Side-chain replacements in an antibody Fv directed at a Geminocystis acetyltransferase

The site posed a problem of mixed chemistry: on a largely helical surface, greasy side chains lay among charged ones, and a binder had to cover the former without stranding the latter away from water. The target was an acetyltransferase from an unclassified Geminocystis, possibly a single domain of it. Nothing was measured; all structures were computed and all binding outcomes inferred from them.

Target sequence: MSEVVNKEASKAEIEEIILEMEQYRERLVNDILQMGKKIKLSQKAVDKNITEHPEIAKIDAILEHLRSQ

Starting Fv: VH: QVQLVQSGAEVKKPGSSVKVSCKASGGYFSALQISWVRQAPGQGLEWMGWIMVVSDTTNYAQKFQGRVIITADESSNTAYMELNSLKSEDTAVYYCAKNSLYDPSSPSGGFIPVITIWGQGTMVTVSS VL: DIVLTQTPLSLPVSLGDQASISCRSSQSLVDSNGNNYLHWYLQKPGQSPKLLIYKASTRYSGVPDRFSGSGSGTDFTLKISRVEAEDLGVYFCSQSYDPYITTFGAGTKLELK

A model of the two together, with the target as the first chain:
Amino acid sequence: MSEVVNKEASKAEIEEIILEMEQYRERLVNDILQMGKKIKLSQKAVDKNITEHPEIAKIDAILEHLRSQ
Amino acid sequence: QVQLVQSGAEVKKPGSSVKVSCKASGGYFSALQISWVRQAPGQGLEWMGWIMVVSDTTNYAQKFQGRVIITADESSNTAYMELNSLKSEDTAVYYCAKNSLYDPSSPSGGFIPVITIWGQGTMVTVSS
Amino acid sequence: DIVLTQTPLSLPVSLGDQASISCRSSQSLVDSNGNNYLHWYLQKPGQSPKLLIYKASTRYSGVPDRFSGSGSGTDFTLKISRVEAEDLGVYFCSQSYDPYITTFGAGTKLELK
Repeated sequence: MSEVVNKEASKAEIEEIILEMEQYRERLVNDILQMGKKIKLSQKAVDKNITEHPEIAKIDAILEHLRSQ
Repeated sequence: QVQLVQSGAEVKKPGSSVKVSCKASGGYFSALQISWVRQAPGQGLEWMGWIMVVSDTTNYAQKFQGRVIITADESSNTAYMELNSLKSEDTAVYYCAKNSLYDPSSPSGGFIPVITIWGQGTMVTVSS
Repeated sequence: DIVLTQTPLSLPVSLGDQASISCRSSQSLVDSNGNNYLHWYLQKPGQSPKLLIYKASTRYSGVPDRFSGSGSGTDFTLKISRVEAEDLGVYFCSQSYDPYITTFGAGTKLELK
């Protein structure tokens, strides 16, 4: 299914991709934290917003796959 | 490293549409953020929009909102930019580009959306 | 919309000269952590642009150390300590302070006198 791209990626390239995705994830988390401060949500509500965020969930699935390599 | 190879030059009439392809090889396509940037002859660079492939999330420059559609096809590792209702001022070279960077000088820092790898460009000429 | 103003638009030089190119932003590009989201590209004739400097001052991989970037907030400078023939072309600054929106300066053409 995944074609030439997966077969050509080196271990070092995969590690760099993981780090890029982690930096993007951190940005999304920070956006949620800033909004939570602005509207004065509890920490539990903020944590729930992070764990239920649809894009963060997709990123975490990609990271799990890449880390299992 | 990822390489981006774009479709060939196009000649279009005003009022028509163009769809430029951008095939990625190397890297991991679902993790890419791909920007589209155009350059009219003798002019500067104009950002059109981007797609985050993992989520199909797009953002477009206000100027192109409503006329541009950026998509990605994970089965073919190809991103697309479609520009509708073409006018003569849309004559330009259109680039796809990888729009993210791991920054080793910021080991747990923020996301750096910077273009690192550019496709070769696709000339689109809009003329009567 | 963040506007980037480059000066000069044309910079005639002799090989071996020091060159200095300015980029001024309509609003601050530094975040609360001190990161400046200002980047520099070179486009040589007939080629796609290439990244030179990111985050105001960090050289991209493979970029010679005669290129340096400086500045913070709204005022940024790219310097070339000794211009070589392969340095000729158009230099663009770019910002990504809003990580979803990219804008470019109009470009500075570095050309021989």

Binder residues are marked HC (heavy chain) or LC (light chain) and numbered sequentially along each chain; unmarked residues belong to the target. In the starting model, HC Tyr28 of CDR-H1 lay against Ile17, Ile62, His65 and Leu66, CDR-H2 met Tyr24 and the helix from Glu55 to Ile62, and CDR-H3 ran from Glu16 to Arg27. Each variant was made from, and compared with, the best design so far, called the working design.

HC Y28D + HC S55L was predicted to bind far more weakly than the starting design. No reliable pose emerged. Aspartate put a charge where the ring had covered mostly nonpolar residues, and leucine could not keep the serine's hydrogen bond to Glu55, so either could have been responsible.

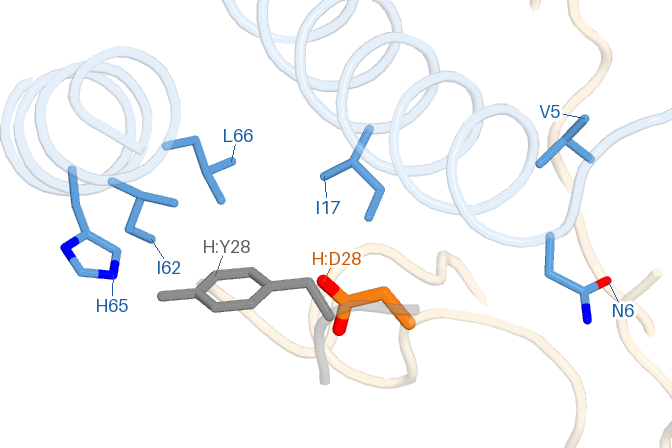
HC Y28D near Ile17, Ile62, His65 and Leu66, with the old side chain gray, the new one orange and target residues blue. Here and below, any dashes link polar atoms that lie close in one sampled model; some don't hold up in repeat predictions, and the text doesn't count them.

HC V54F improved predicted affinity and gave the new working design. Valine had reached Lys58, Ile59 and Ile62; phenylalanine kept these and extended to Met21, Tyr24 and Glu55. The larger ring probably filled a hydrophobic hollow between the helices that valine had left partly empty.

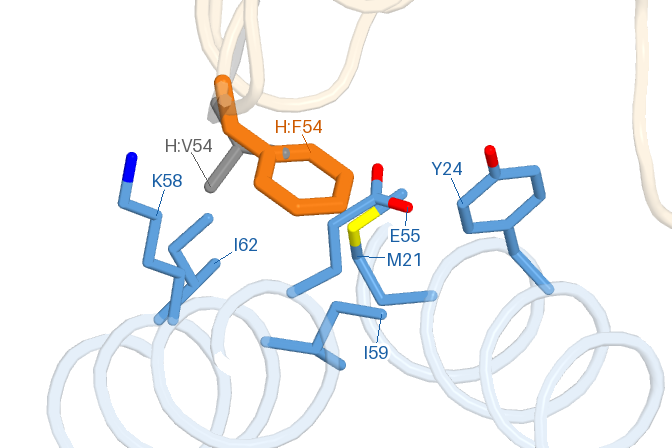
HC V54F among Met21, Tyr24, Glu55, Lys58, Ile59 and Ile62.

With HC T57R + HC F111W, computed affinity improved again, and both were carried forward. In CDR-H2, arginine turned the threonine's hydrogen bond to Glu55 into a salt bridge and also hydrogen-bonded to Tyr24. In CDR-H3, tryptophan kept the contacts with Tyr24 and Arg27, reached Glu20 and Gln23, and bonded to Arg27 through its backbone. Charge pairing and broader coverage could both have helped.

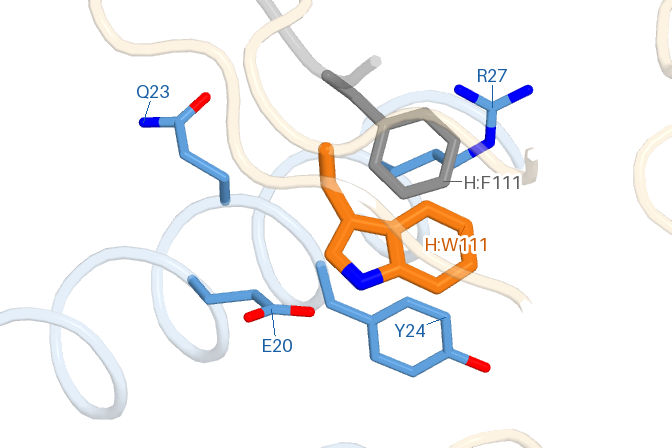
HC F111W beside Glu20, Gln23, Tyr24 and Arg27.

Set against HC R57Y + HC S100K, the working design remained the better predicted binder. Tyrosine only grazed Tyr24 and Glu55, forfeiting the arginine's bonds, while lysine traded a hydrogen bond to Glu20 for a salt bridge with Glu16. That bridge and new contacts from HC Leu101 and LC Tyr100 apparently did not compensate.

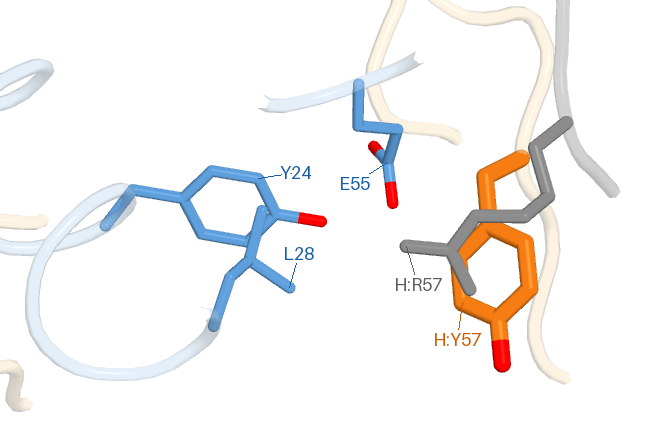
HC R57Y near Tyr24, Leu28 and Glu55.

The computed verdict on HC F29S was greatly reduced binding. No dependable pose was found, although the phenylalanine had made no steady target contact. Contacts therefore did not explain the result; the ring may have supported CDR-H1 from within.

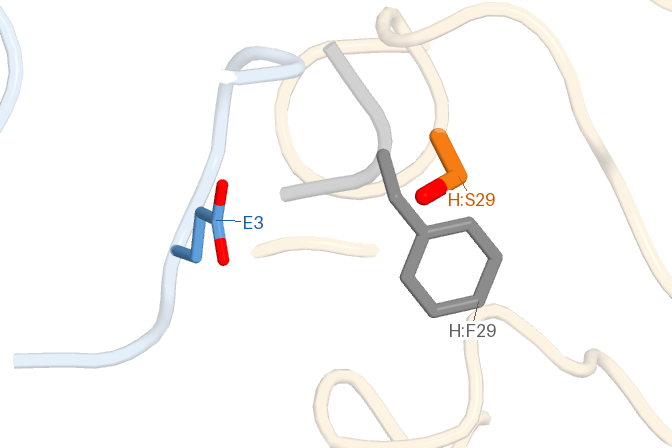
HC F29S, shown with Glu3.

HC R57L + HC S108T was predicted to bind much more weakly than the working design, and could not be placed with confidence. Leucine could supply neither the bridge to Glu55 nor the bond to Tyr24, whereas the replaced serine had only brushed Gln23. The arginine's loss was the likelier cause, though it was not isolated.

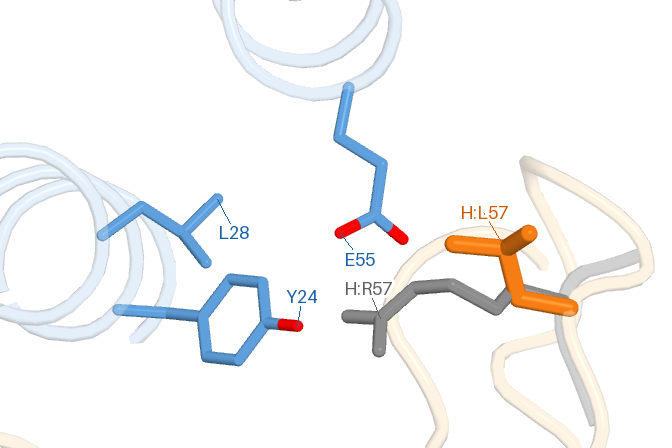
HC R57L, laid onto the earlier design's pose, near Tyr24, Leu28 and Glu55.

HC P113L + LC Y37H left predicted affinity about the same and was not adopted. Both original residues had lain at the fringe of Arg27, and neither replacement held a steady contact. Small gains and losses elsewhere may have offset each other.

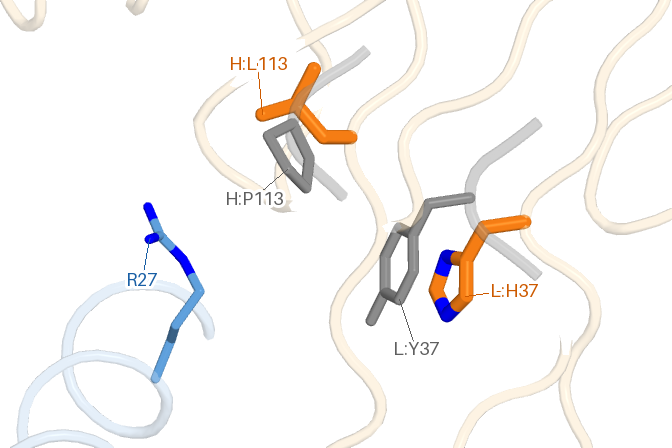
HC P113L and LC Y37H, shown with Arg27.

With HC Y28G + HC P107T, computed affinity was roughly maintained, and the working design stood. Glycine gave up the ring's contacts with Ile62 and Leu66 and scarcely met Ile17, while threonine lost the proline's backbone bond to Gln23. The pose shifted, and CDR-H3 lost further contacts with Leu19 and Glu20. These losses did not account for the tie, which suggested that the ring was dispensable, at least in the shifted pose.

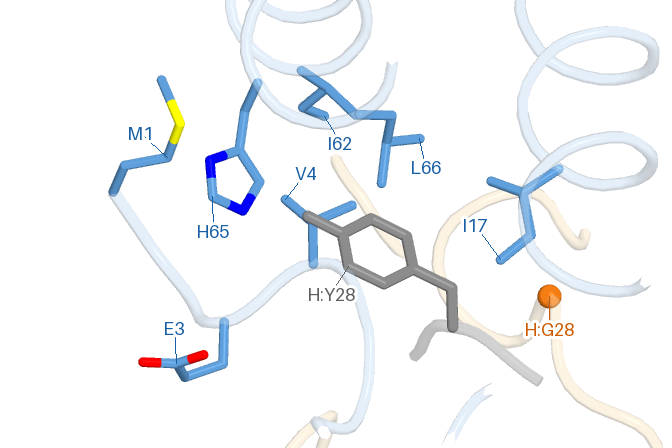
HC Y28G near Ile17, Ile62, His65 and Leu66.

HC Y102R + LC S96T outperformed the working design in the predictions and replaced it. Arginine lay along Leu19, Glu20 and Gln23 as tyrosine had, and neither residue at LC 96 held the target. HC Leu101 gained contacts with Glu20 and Tyr24, and LC Tyr100 with Arg27, while HC Trp111 withdrew from Glu20 and Gln23. A positive charge may have suited this acidic stretch, although no new salt bridge appeared and neither replacement was tested alone.

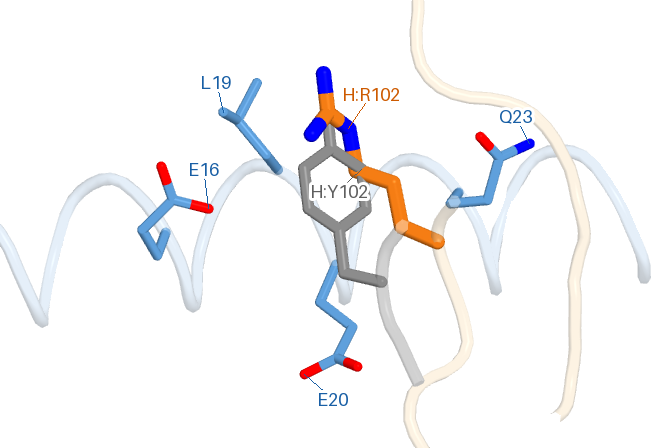
HC Y102R beside Glu16, Leu19, Glu20 and Gln23.

For HC Y28Q + HC G110F, the predicted verdict was sharply reduced binding. Glutamine kept Ile17 but lost Ile62 and the tyrosine's hydrogen bond to the Ser2 backbone. Phenylalanine preserved the glycine's backbone bond to Gln23, yet HC Leu101 lost contacts with Glu20 and Tyr24, and HC Trp111 with Arg27, despite gains that included a bridge from HC Arg102 to Glu16. Since glycine had been tolerated at HC 28, a polar group on the nonpolar patch or a distorted CDR-H3 seemed more plausible than lost bulk.

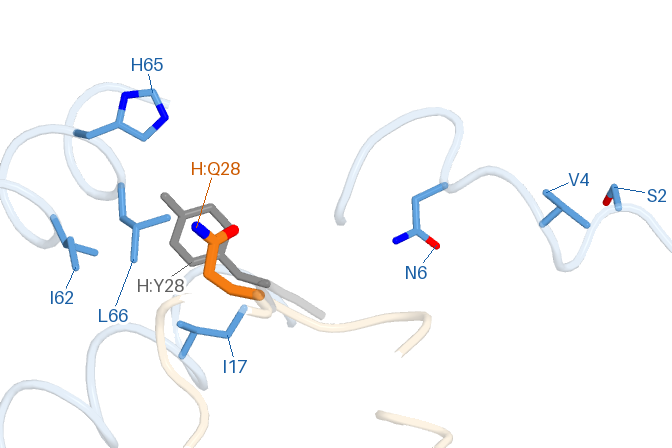
HC Y28Q near Ser2, Ile17, Ile62 and Leu66.

HC Y28M + HC P113N was predicted to bind more strongly and became the working design. Methionine gave up the bond to Ser2 but kept Ile17 and Ile62 and added Glu3, Val5 and Leu66; HC Ser100 lost its bond to Glu20. HC 113 made no steady contact before or after. A flexible nonpolar chain probably fitted the patch well, though an indirect effect of asparagine remained possible.

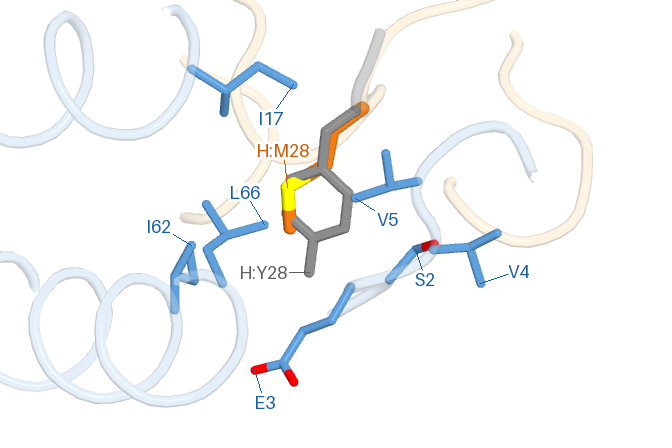
HC Y28M among Glu3, Val5, Ile17, Ile62 and Leu66.

HC F54Y + HC W111F greatly weakened predicted affinity. Tyrosine gained a hydrogen bond to Glu55 but lost Tyr24, and the smaller ring at HC 111 still met Tyr24 and Arg27 and added Gln23. LC Tyr100 also slipped from Arg27 and Asp31. The hydroxyl may have been costly to bury, or the loss of tryptophan may have unsettled the neighbouring light-chain loop.

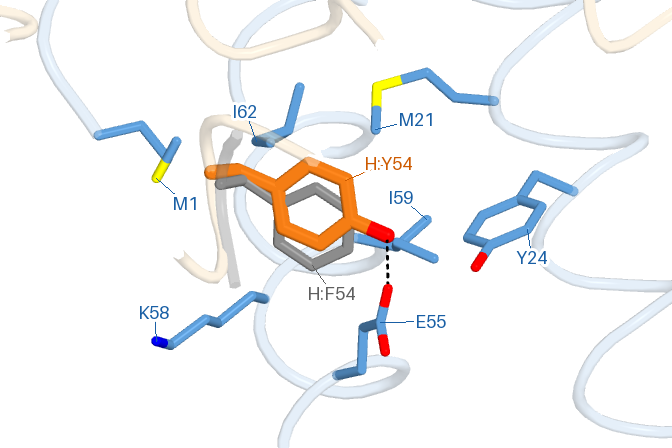
HC F54Y among Met21, Tyr24, Glu55, Lys58, Ile59 and Ile62.

With HC M52W + HC F54N, computed affinity worsened greatly. Tryptophan met Tyr24, as methionine had, while asparagine only skimmed Lys58, Ile59 and Ile62, and the bridge from HC Lys98 to Glu20 disappeared. A small polar residue probably suited the hollow poorly, though crowding by tryptophan could have contributed.

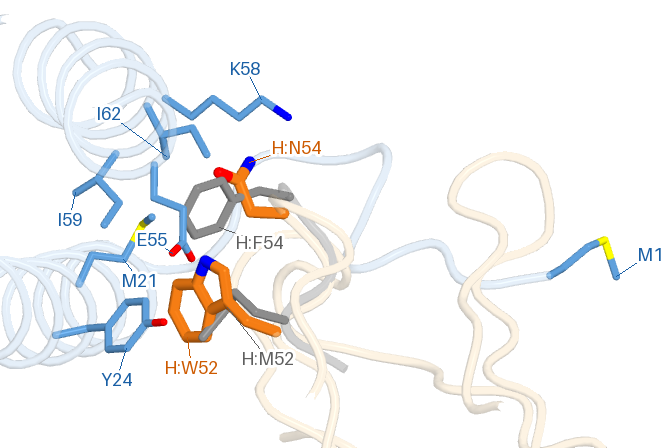
HC F54N and HC M52W near Met21, Tyr24, Lys58, Ile59 and Ile62.

Compared with HC F54A + HC R102Y, the working design was again expected to bind better. Alanine made only glancing contact with Lys58, Ile59 and Ile62, although HC Met52 now reached Met21. Tyrosine kept the arginine's neighbours without its charge, and hydrogen bonds to Tyr24 and Gln23 were lost elsewhere. Both the emptied hollow and the missing charge may have mattered.

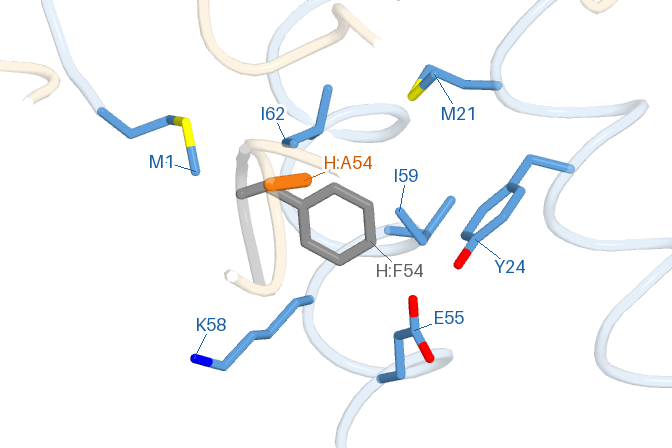
HC F54A near Met21, Tyr24, Lys58, Ile59 and Ile62.

The computed verdict on HC R57F + HC R102K was much reduced binding. Phenylalanine rested against Glu55 without the salt bridge or the bond to Tyr24. Lysine kept the contacts at HC 102 and added a bridge to Glu16. As in the other variants that removed HC Arg57, its loss was the likeliest explanation.

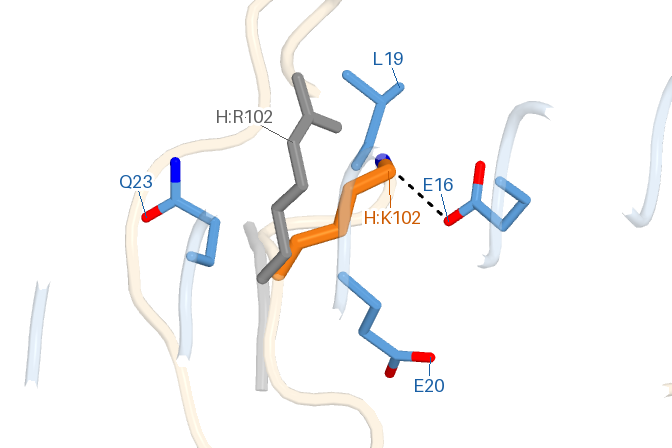
HC R102K beside Glu16, Leu19, Glu20 and Gln23.

HC S30N + HC L101F was predicted to bind more weakly than the working design. Asparagine lost the serine's marginal contact with Glu3. Phenylalanine kept Tyr24 and the backbone bond to Glu20 but no longer nestled against that glutamate. HC Lys98 lost its bridge to Glu20, and HC Arg102 exchanged close packing there for a backbone bond. The ring may have disturbed this cluster.

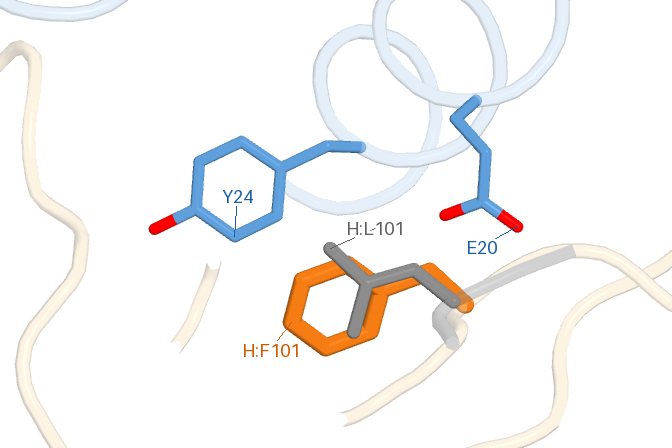
HC L101F beside Glu20 and Tyr24.

HC S30Y left predicted affinity essentially unchanged and was not kept. Where serine had grazed Glu3, tyrosine reached Ile62, but HC Met28 lost Ile62 and HC Ala31 lost Met21. Contact seemed to have been redistributed rather than added.

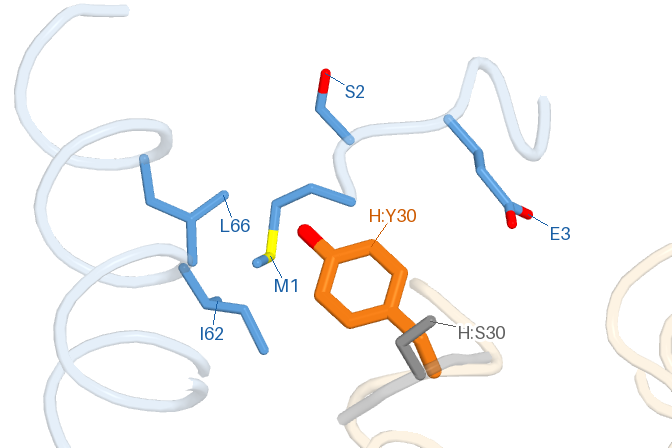
HC S30Y near Glu3, Ile62 and Leu66.

The best design overall carried HC Y28M + HC V54F + HC T57R + HC Y102R + HC F111W + HC P113N + LC S96T. It had a confidently modelled interface and was predicted to bind far more strongly than the starting design.

Final Fv: VH: QVQLVQSGAEVKKPGSSVKVSCKASGGMFSALQISWVRQAPGQGLEWMGWIMVFSDRTNYAQKFQGRVIITADESSNTAYMELNSLKSEDTAVYYCAKNSLRDPSSPSGGWINVITIWGQGTMVTVSS VL: DIVLTQTPLSLPVSLGDQASISCRSSQSLVDSNGNNYLHWYLQKPGQSPKLLIYKASTRYSGVPDRFSGSGSGTDFTLKISRVEAEDLGVYFCSQTYDPYITTFGAGTKLELK

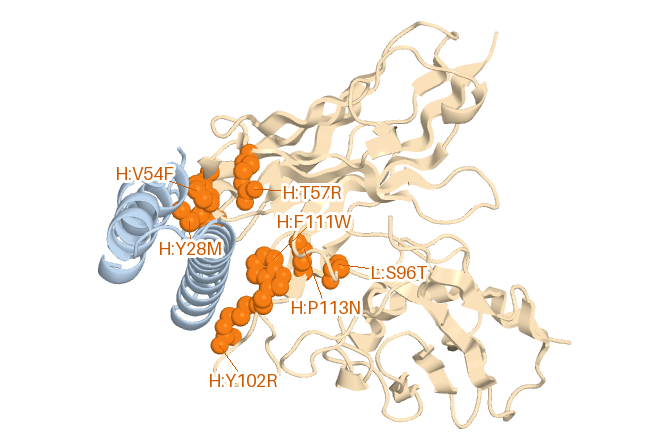
The final complex, with the target pale blue, the binder pale orange and side chains that differ from the start as orange spheres.

The predictions most clearly favored a large, nonpolar ring at HC 54, between Met21, Tyr24, Ile59 and Ile62. With less certainty, because the replacements came in pairs, they favored arginine at HC 57 to engage Glu55 and Tyr24, methionine at HC 28 over Ile17, Ile62 and Leu66, arginine at HC 102 along Leu19, Glu20 and Gln23, and tryptophan at HC 111 against Tyr24 and Arg27. HC Lys98 and HC Leu101 held Glu20, while LC Tyr100 covered Arg27 and Asp31. The predictions disfavored losing HC Phe29, despite its lack of steady contact, and variants with small or polar residues at HC 54, uncharged residues in place of HC Arg57, or aspartate or glutamine at HC 28. Extra contacts, including salt bridges to Glu16, were not enough when these central positions or the cluster around Glu20 were disturbed.